A Helical Minibinder on the Strands and Loops of an ASCH Domain

The surface covered by this binder belongs to an ASCH domain-containing protein from Pontibacter. It is formed by several strands and their adjoining loops, with exposed hydrophobic side chains lying among polar and charged ones. The binder, a helical protein of 71 residues, meets it with its first and fourth helices.

Target sequence: MTKAETEIIDHLHFHEKYLELVQQRRKTSTVRLGYVLPNAIQLPLVFGDMPLPEKAQIEKLDFTKSFSDLTEADALTDGFESLETLRADLKVFYPDITAEDRCTIIYFKLLPA

Starting binder: QNLVEIIRIIKRLYRRFPRKFRRIAKEVGVSEDEVDELFRVAESDDNEDYLERVGQKLFRIFVRILAAFLQ

Nothing here is measured: the structures are computed, and every effect on binding is a judgment drawn from how a structure prediction model rates the interface.

At the outset, L3 and I6 in the binder's first helix rest against the target's E59 and L61, respectively. In the fourth helix, L51, Q56 and F59 gather at the target's P38 to I41 segment, while V63, L66, A67 and L70 cover a patch formed by the target's I8, Y35, L37, P38 and F63. The binder's terminal Q71 hydrogen-bonds to the target's K3 and T6. Each candidate is made from the best design so far, called the baseline, and compared with it. Mutations always refer to the binder.

The first candidate, N2D/R64Y, is predicted to diminish binding. In the baseline, N2 of the first helix only grazes the target's E59 and K60, and R64 of the fourth grazes the target's I8 and N39. The mutated binder cannot be placed reliably. An aspartate near E59 might be repelled, but either mutation could be responsible, and both are dropped.

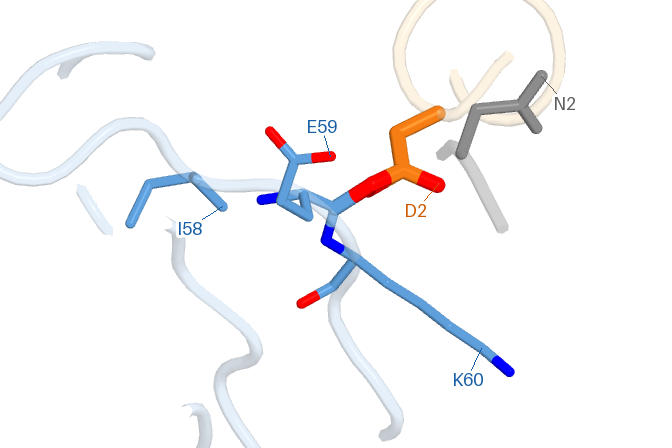
N2D beside the target's I58, E59 and K60, with the old side chain in gray, the new one in orange and target residues in blue. Dashes in these pictures mark polar contacts in a single prediction; the description keeps to bonds found in a majority of the models.

With R64K/L66Y, the modelled interface deteriorates. The lysine preserves the charge at a peripheral position, whereas the tyrosine replaces a leucine lying against the target's L37 and F63. A larger ring with a polar hydroxyl may suit that hydrophobic spot poorly, although no dependable pose emerges and the two mutations are not separated.

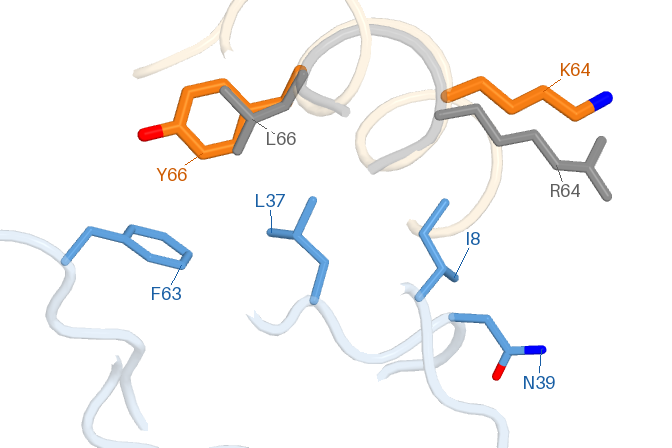
R64K/L66Y with the target's I8, L37, N39 and F63.

L70Y, near the end of the fourth helix, is predicted to be damaging. The leucine leans on the ring of the target's Y35. Two tyrosines can stack in principle, but here the binder's placement becomes uncertain, which suggests that the smaller, more adaptable leucine fits better. L70 stays.

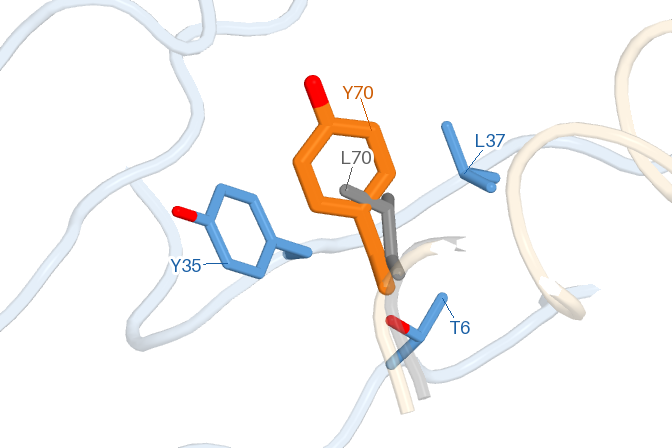
L70Y with the target's T6, Y35 and L37.

A67K is predicted to diminish binding. The alanine's methyl group sits directly against the target's I8, and with lysine the model settles on no trustworthy arrangement. A long, charged side chain is probably hard to accommodate where the helix passes so close to a hydrophobic residue.

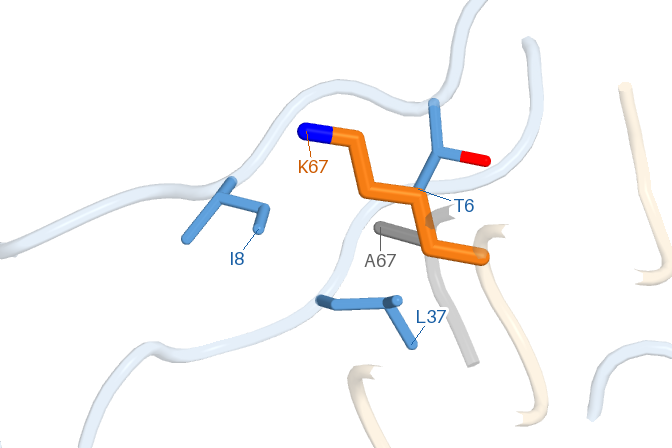
A67K with the target's T6, I8 and L37.

The modelled interface improves with V63I. Both side chains touch the target's I8, L37 and P38 from the fourth helix, so the inferred benefit is fuller packing: isoleucine adds a carbon while keeping valine's branched, nonpolar character. The gain comes even though the binder's Q71 loses its backbone hydrogen bond to the target's K3. I63 enters the baseline.

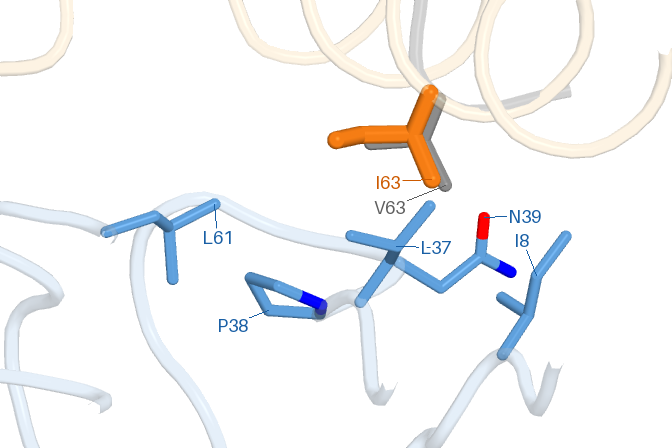
V63I among the target's I8, L37, P38, N39 and L61.

N2L is predicted to boost binding greatly. Where the asparagine merely brushes the target's E59, the leucine settles against the target's I58 and L61. Covering these aliphatic side chains with another plausibly turns the start of the first helix into a hydrophobic anchor, a role for which a polar amide is ill suited. The mutation is carried forward.

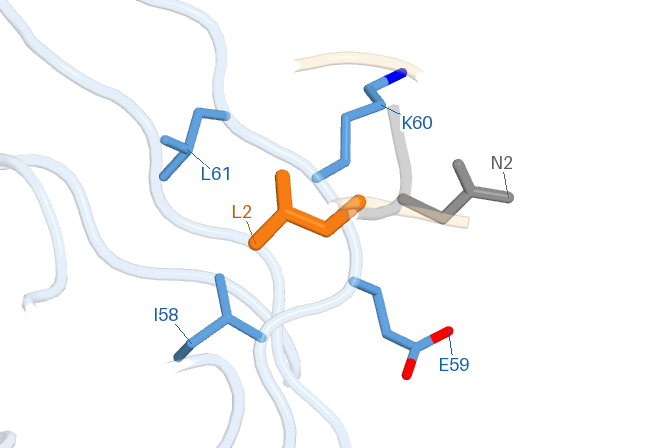
N2L with the target's I58, E59, K60 and L61, the old binder laid onto the new pose.

At the same position, L2W is predicted to be severely damaging. Tryptophan retains the target's I58 and L61 as neighbors and also reaches P38, E59 and K60, while the binder's L3 picks up the target's I41. A wider reach is not necessarily a better fit, and the rigid indole may be too bulky to sit as leucine does. The baseline keeps L2.

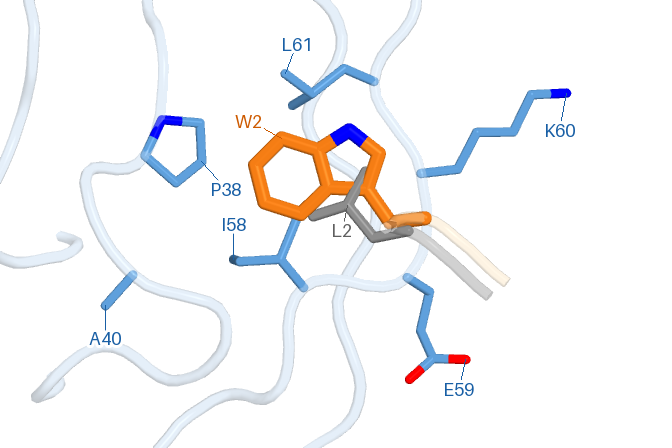
L2W with the target's P38, A40, I58, E59, K60 and L61.

Under L2E/F59M, the modelled interface deteriorates sharply. Glutamate puts a charge where leucine meets the target's I58 and L61, and methionine substitutes a flexible chain for the ring that spans the target's P38, N39, A40 and I41. The binder no longer has a well-defined position. Either mutation could be costly, and their shares are unknown.

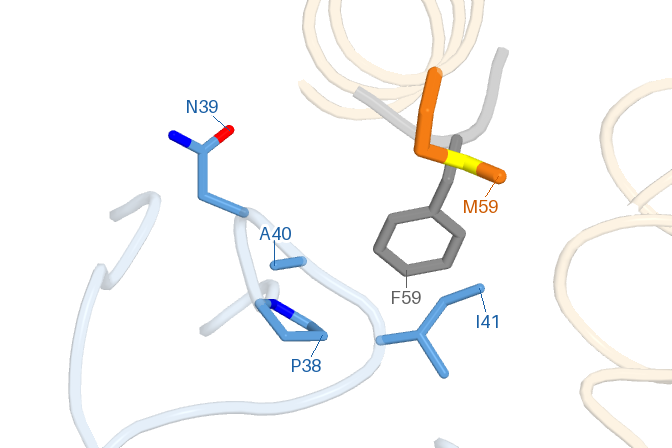
F59M with the target's P38, N39, A40 and I41, the variant laid onto the earlier design's pose.

The candidate I6V/F59W is predicted to diminish binding greatly. The binder's I6 by now only skims the target's L61, and valine falls out of regular contact. Tryptophan keeps the target's A40 and I41, gives up N39, reaches L61 and hydrogen-bonds to the backbone of P38. Meanwhile the binder's L2 loses the target's L61, so the larger ring may be intruding on the leucine's site, though this pair alone cannot establish the cause.

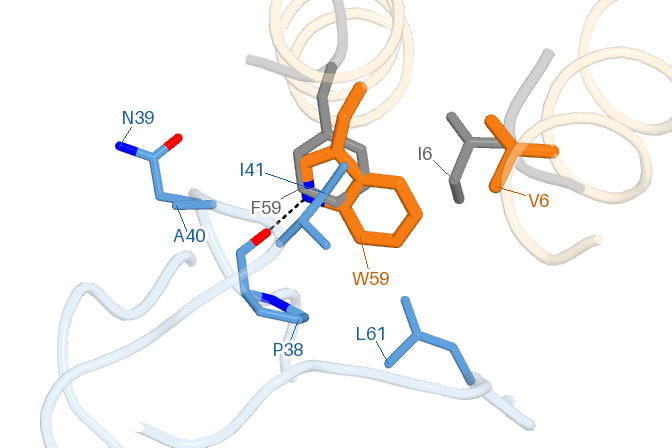
I6V/F59W with the target's P38, N39, A40, I41 and L61.

E5Q/V30A is predicted to be advantageous. E5, in the first helix, has no lasting contact with the target, whereas glutamine lies along the target's K60 and L61 and hydrogen-bonds to the L61 backbone. Unlike a carboxylate, its amide can donate a hydrogen bond as well as accept one. The binder's L2 also gains the target's I41, while the binder's F59 slips off P38. Loop position 30 stays clear of the target, making E5Q the likelier contributor, although it is not tested alone. Both mutations join the baseline.

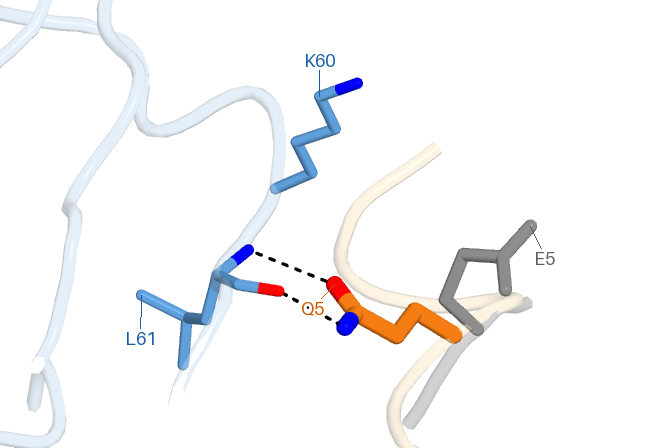
E5Q beside the target's K60 and L61.

L3E is predicted to be tolerated, with essentially no change in binding. This first-helix leucine has only a glancing contact with the target's I41. Glutamate makes fuller contact there, but the binder's L2 loses I41 at the same time, and the effects may cancel. L3 is retained.

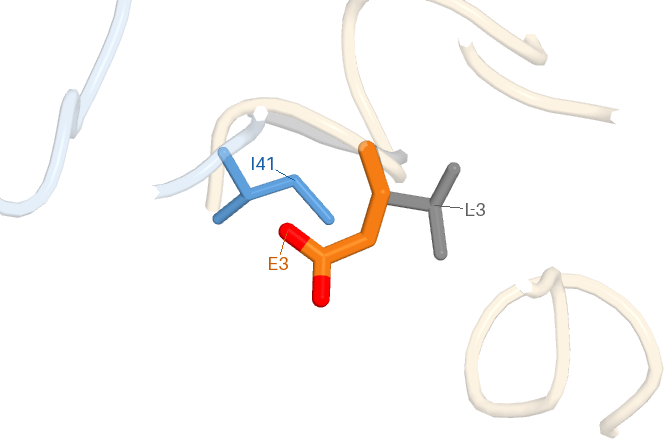
L3E beside the target's I41.

A42L leaves the modelled interface about as good as before. The position is in the third helix, and neither alanine nor leucine engages the target, so the added hydrophobic bulk has no target surface to cover. The baseline is unchanged.

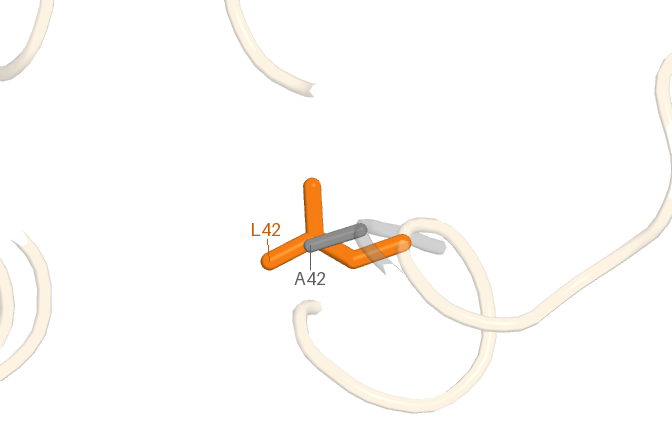
A42L, with no target residue close enough to be drawn.

L2N/I6P is predicted to be highly damaging. In the baseline, L2 nestles among the target's I41, I58 and L61, and its backbone hydrogen-bonds to that of the target's E59. Asparagine manages only a faint touch on the target's K60, and proline makes none of I6's light contact with L61. The binder shifts, and its Q5 loses the hydrogen bond to L61. New contacts, from the binder's L51 to the target's E59 and from Q56 to the target's I41, do not compensate. Undoing N2L is probably costly in itself, and proline, which lacks a backbone NH, may also distort the helix.

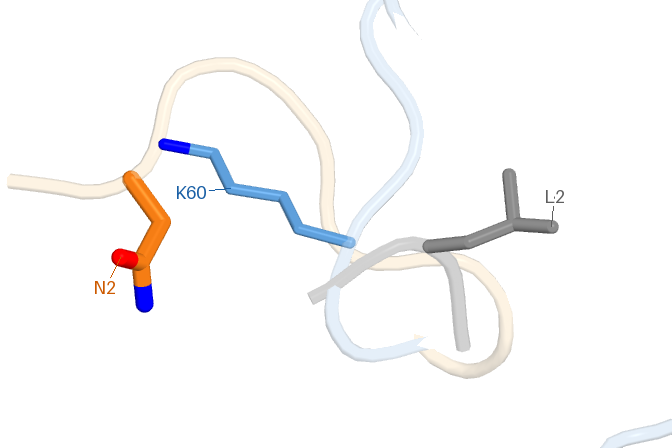
L2N near the target's K60, the old binder laid onto the new pose.

For L2F/A67D, the model predicts a steep loss of binding. Phenylalanine preserves the leucine's contacts, including the backbone bond to the target's E59, and adds the target's P38. Aspartate still touches the target's I8 and extends to T6. The contacts alone do not explain the loss. An oversized ring at position 2 would be consistent with L2W, and an unwelcome charge at position 67 with A67K, so both remain suspects.

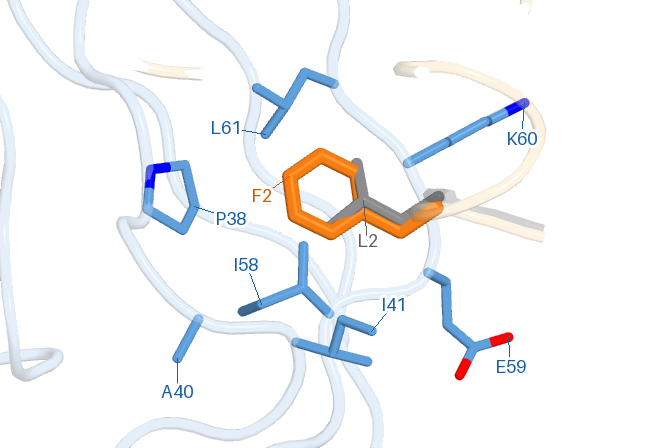
L2F with the target's P38, A40, I41, I58, E59, K60 and L61.

V41I/K57R is predicted to make no appreciable difference. These conservative mutations, in the third and fourth helices respectively, involve side chains that have no persistent contact with the target before or after. Neither is adopted.

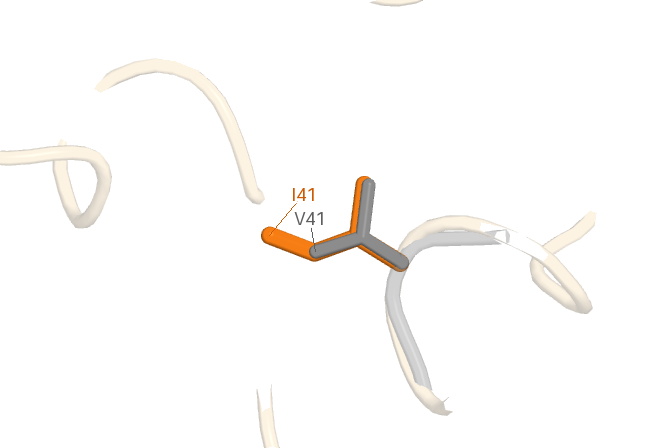
V41I, with no target residue near enough to be drawn.

The modelled interface deteriorates markedly with F59H. Phenylalanine lies across the target's N39, A40 and I41. Histidine keeps N39 and A40 and forms a hydrogen bond to the target's P38 backbone, but loses I41. Since tryptophan makes a bond to the same backbone in another poor candidate, that bond appears to be no substitute for a nonpolar ring of the appropriate size. Phenylalanine stays.

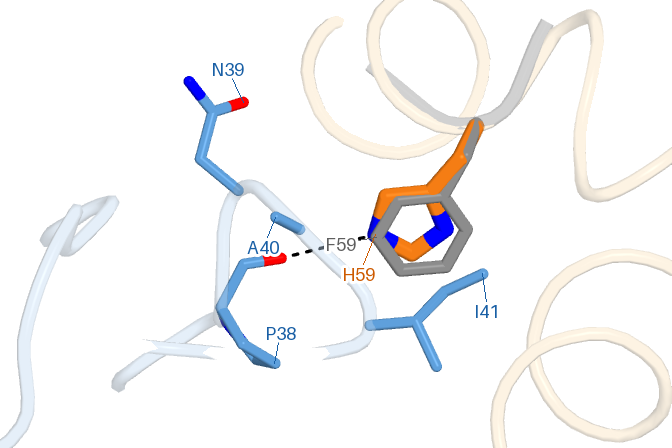
F59H with the target's P38, N39, A40 and I41.

I6V on its own is predicted to be tolerated, leaving binding about level. Shortening the side chain removes its marginal contact with the target's L61, which evidently matters little. This points to tryptophan as the main liability in I6V/F59W, with the caution that the baseline has changed in between. I6 remains in place.

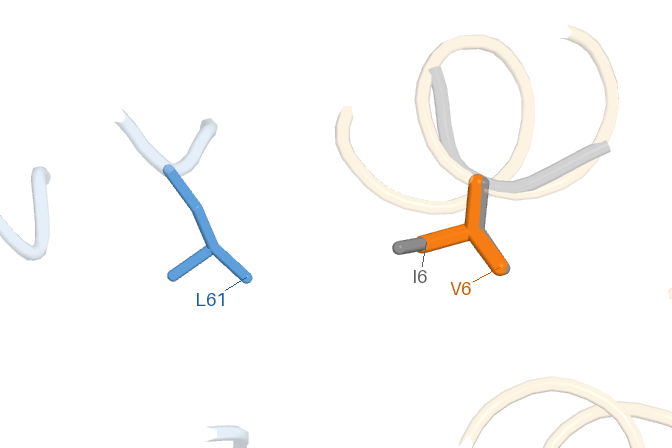
I6V near the target's L61.

Q1S/D45P is predicted to boost binding. At the binder's N terminus, serine brushes the target's E59 just as glutamine does, and loop position 45 is away from the target with either residue. Their contacts offer no explanation. Proline might stiffen the loop, but this is conjecture, and neither mutation can be credited separately. Both pass into the baseline.

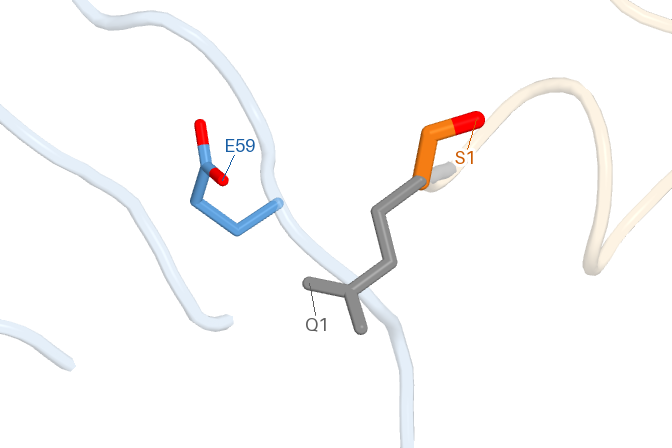
Q1S beside the target's E59.

R40D/S44E is predicted to be damaging. Neither position, one in the third helix and the other in the following loop, engages the target before or after, yet the binder's L2 loses a contact that it makes in the baseline with the target's K60. The pair makes the binder more negative and may act indirectly, but the cause is unclear. The mutations are discarded.

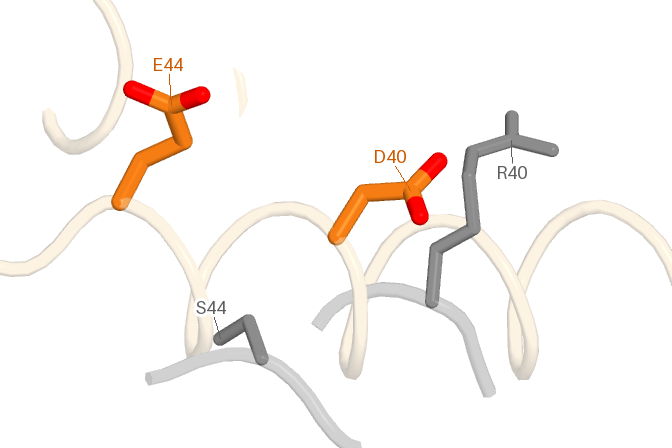
R40D/S44E, with no target residue within drawing range.

The best design overall carries Q1S/N2L/E5Q/V30A/D45P/V63I. It is predicted to bind far better than the starting binder, and its interface is modelled with confidence.

Final binder: SLLVQIIRIIKRLYRRFPRKFRRIAKEVGASEDEVDELFRVAESPDNEDYLERVGQKLFRIFIRILAAFLQ

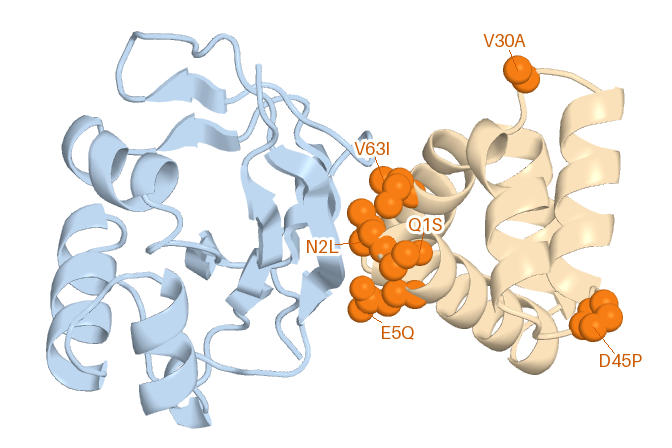
The whole final complex, with the target in pale blue, the binder in pale orange and the side chains that differ from the start as orange spheres.

For this target, the predictions favor closely fitted hydrophobic side chains on two helices. On the first, position 2 does best with leucine, which meets the target's I41, I58, K60 and L61 while its backbone hydrogen-bonds to E59. Tryptophan is strongly disfavored there, and the candidates that introduce phenylalanine, asparagine or an acidic residue all fare worse, though each has a second mutation. Glutamine at position 5 appears to support this anchor through a hydrogen bond to the target's L61 backbone.

On the fourth helix, the predictions favor phenylalanine at position 59 over the target's N39 to I41 loop, isoleucine at 63 against I8 and L37, and a small alanine at 67 against I8. Leucines at 66 and 70 complete the patch, the former on the target's L37 and F63 and the latter on Y35, and the backbone of the binder's Q71 again bonds to the target's K3. Positions 3 and 6 tolerate the single mutations tried, as do several sites away from the interface, though remote mutations are not always neutral. The changes to avoid are charges beside the hydrophobic patch, bulkier rings in place of fitted leucines, and trading the phenylalanine for a ring that offers a hydrogen bond. Additional contacts do not by themselves mean stronger predicted binding.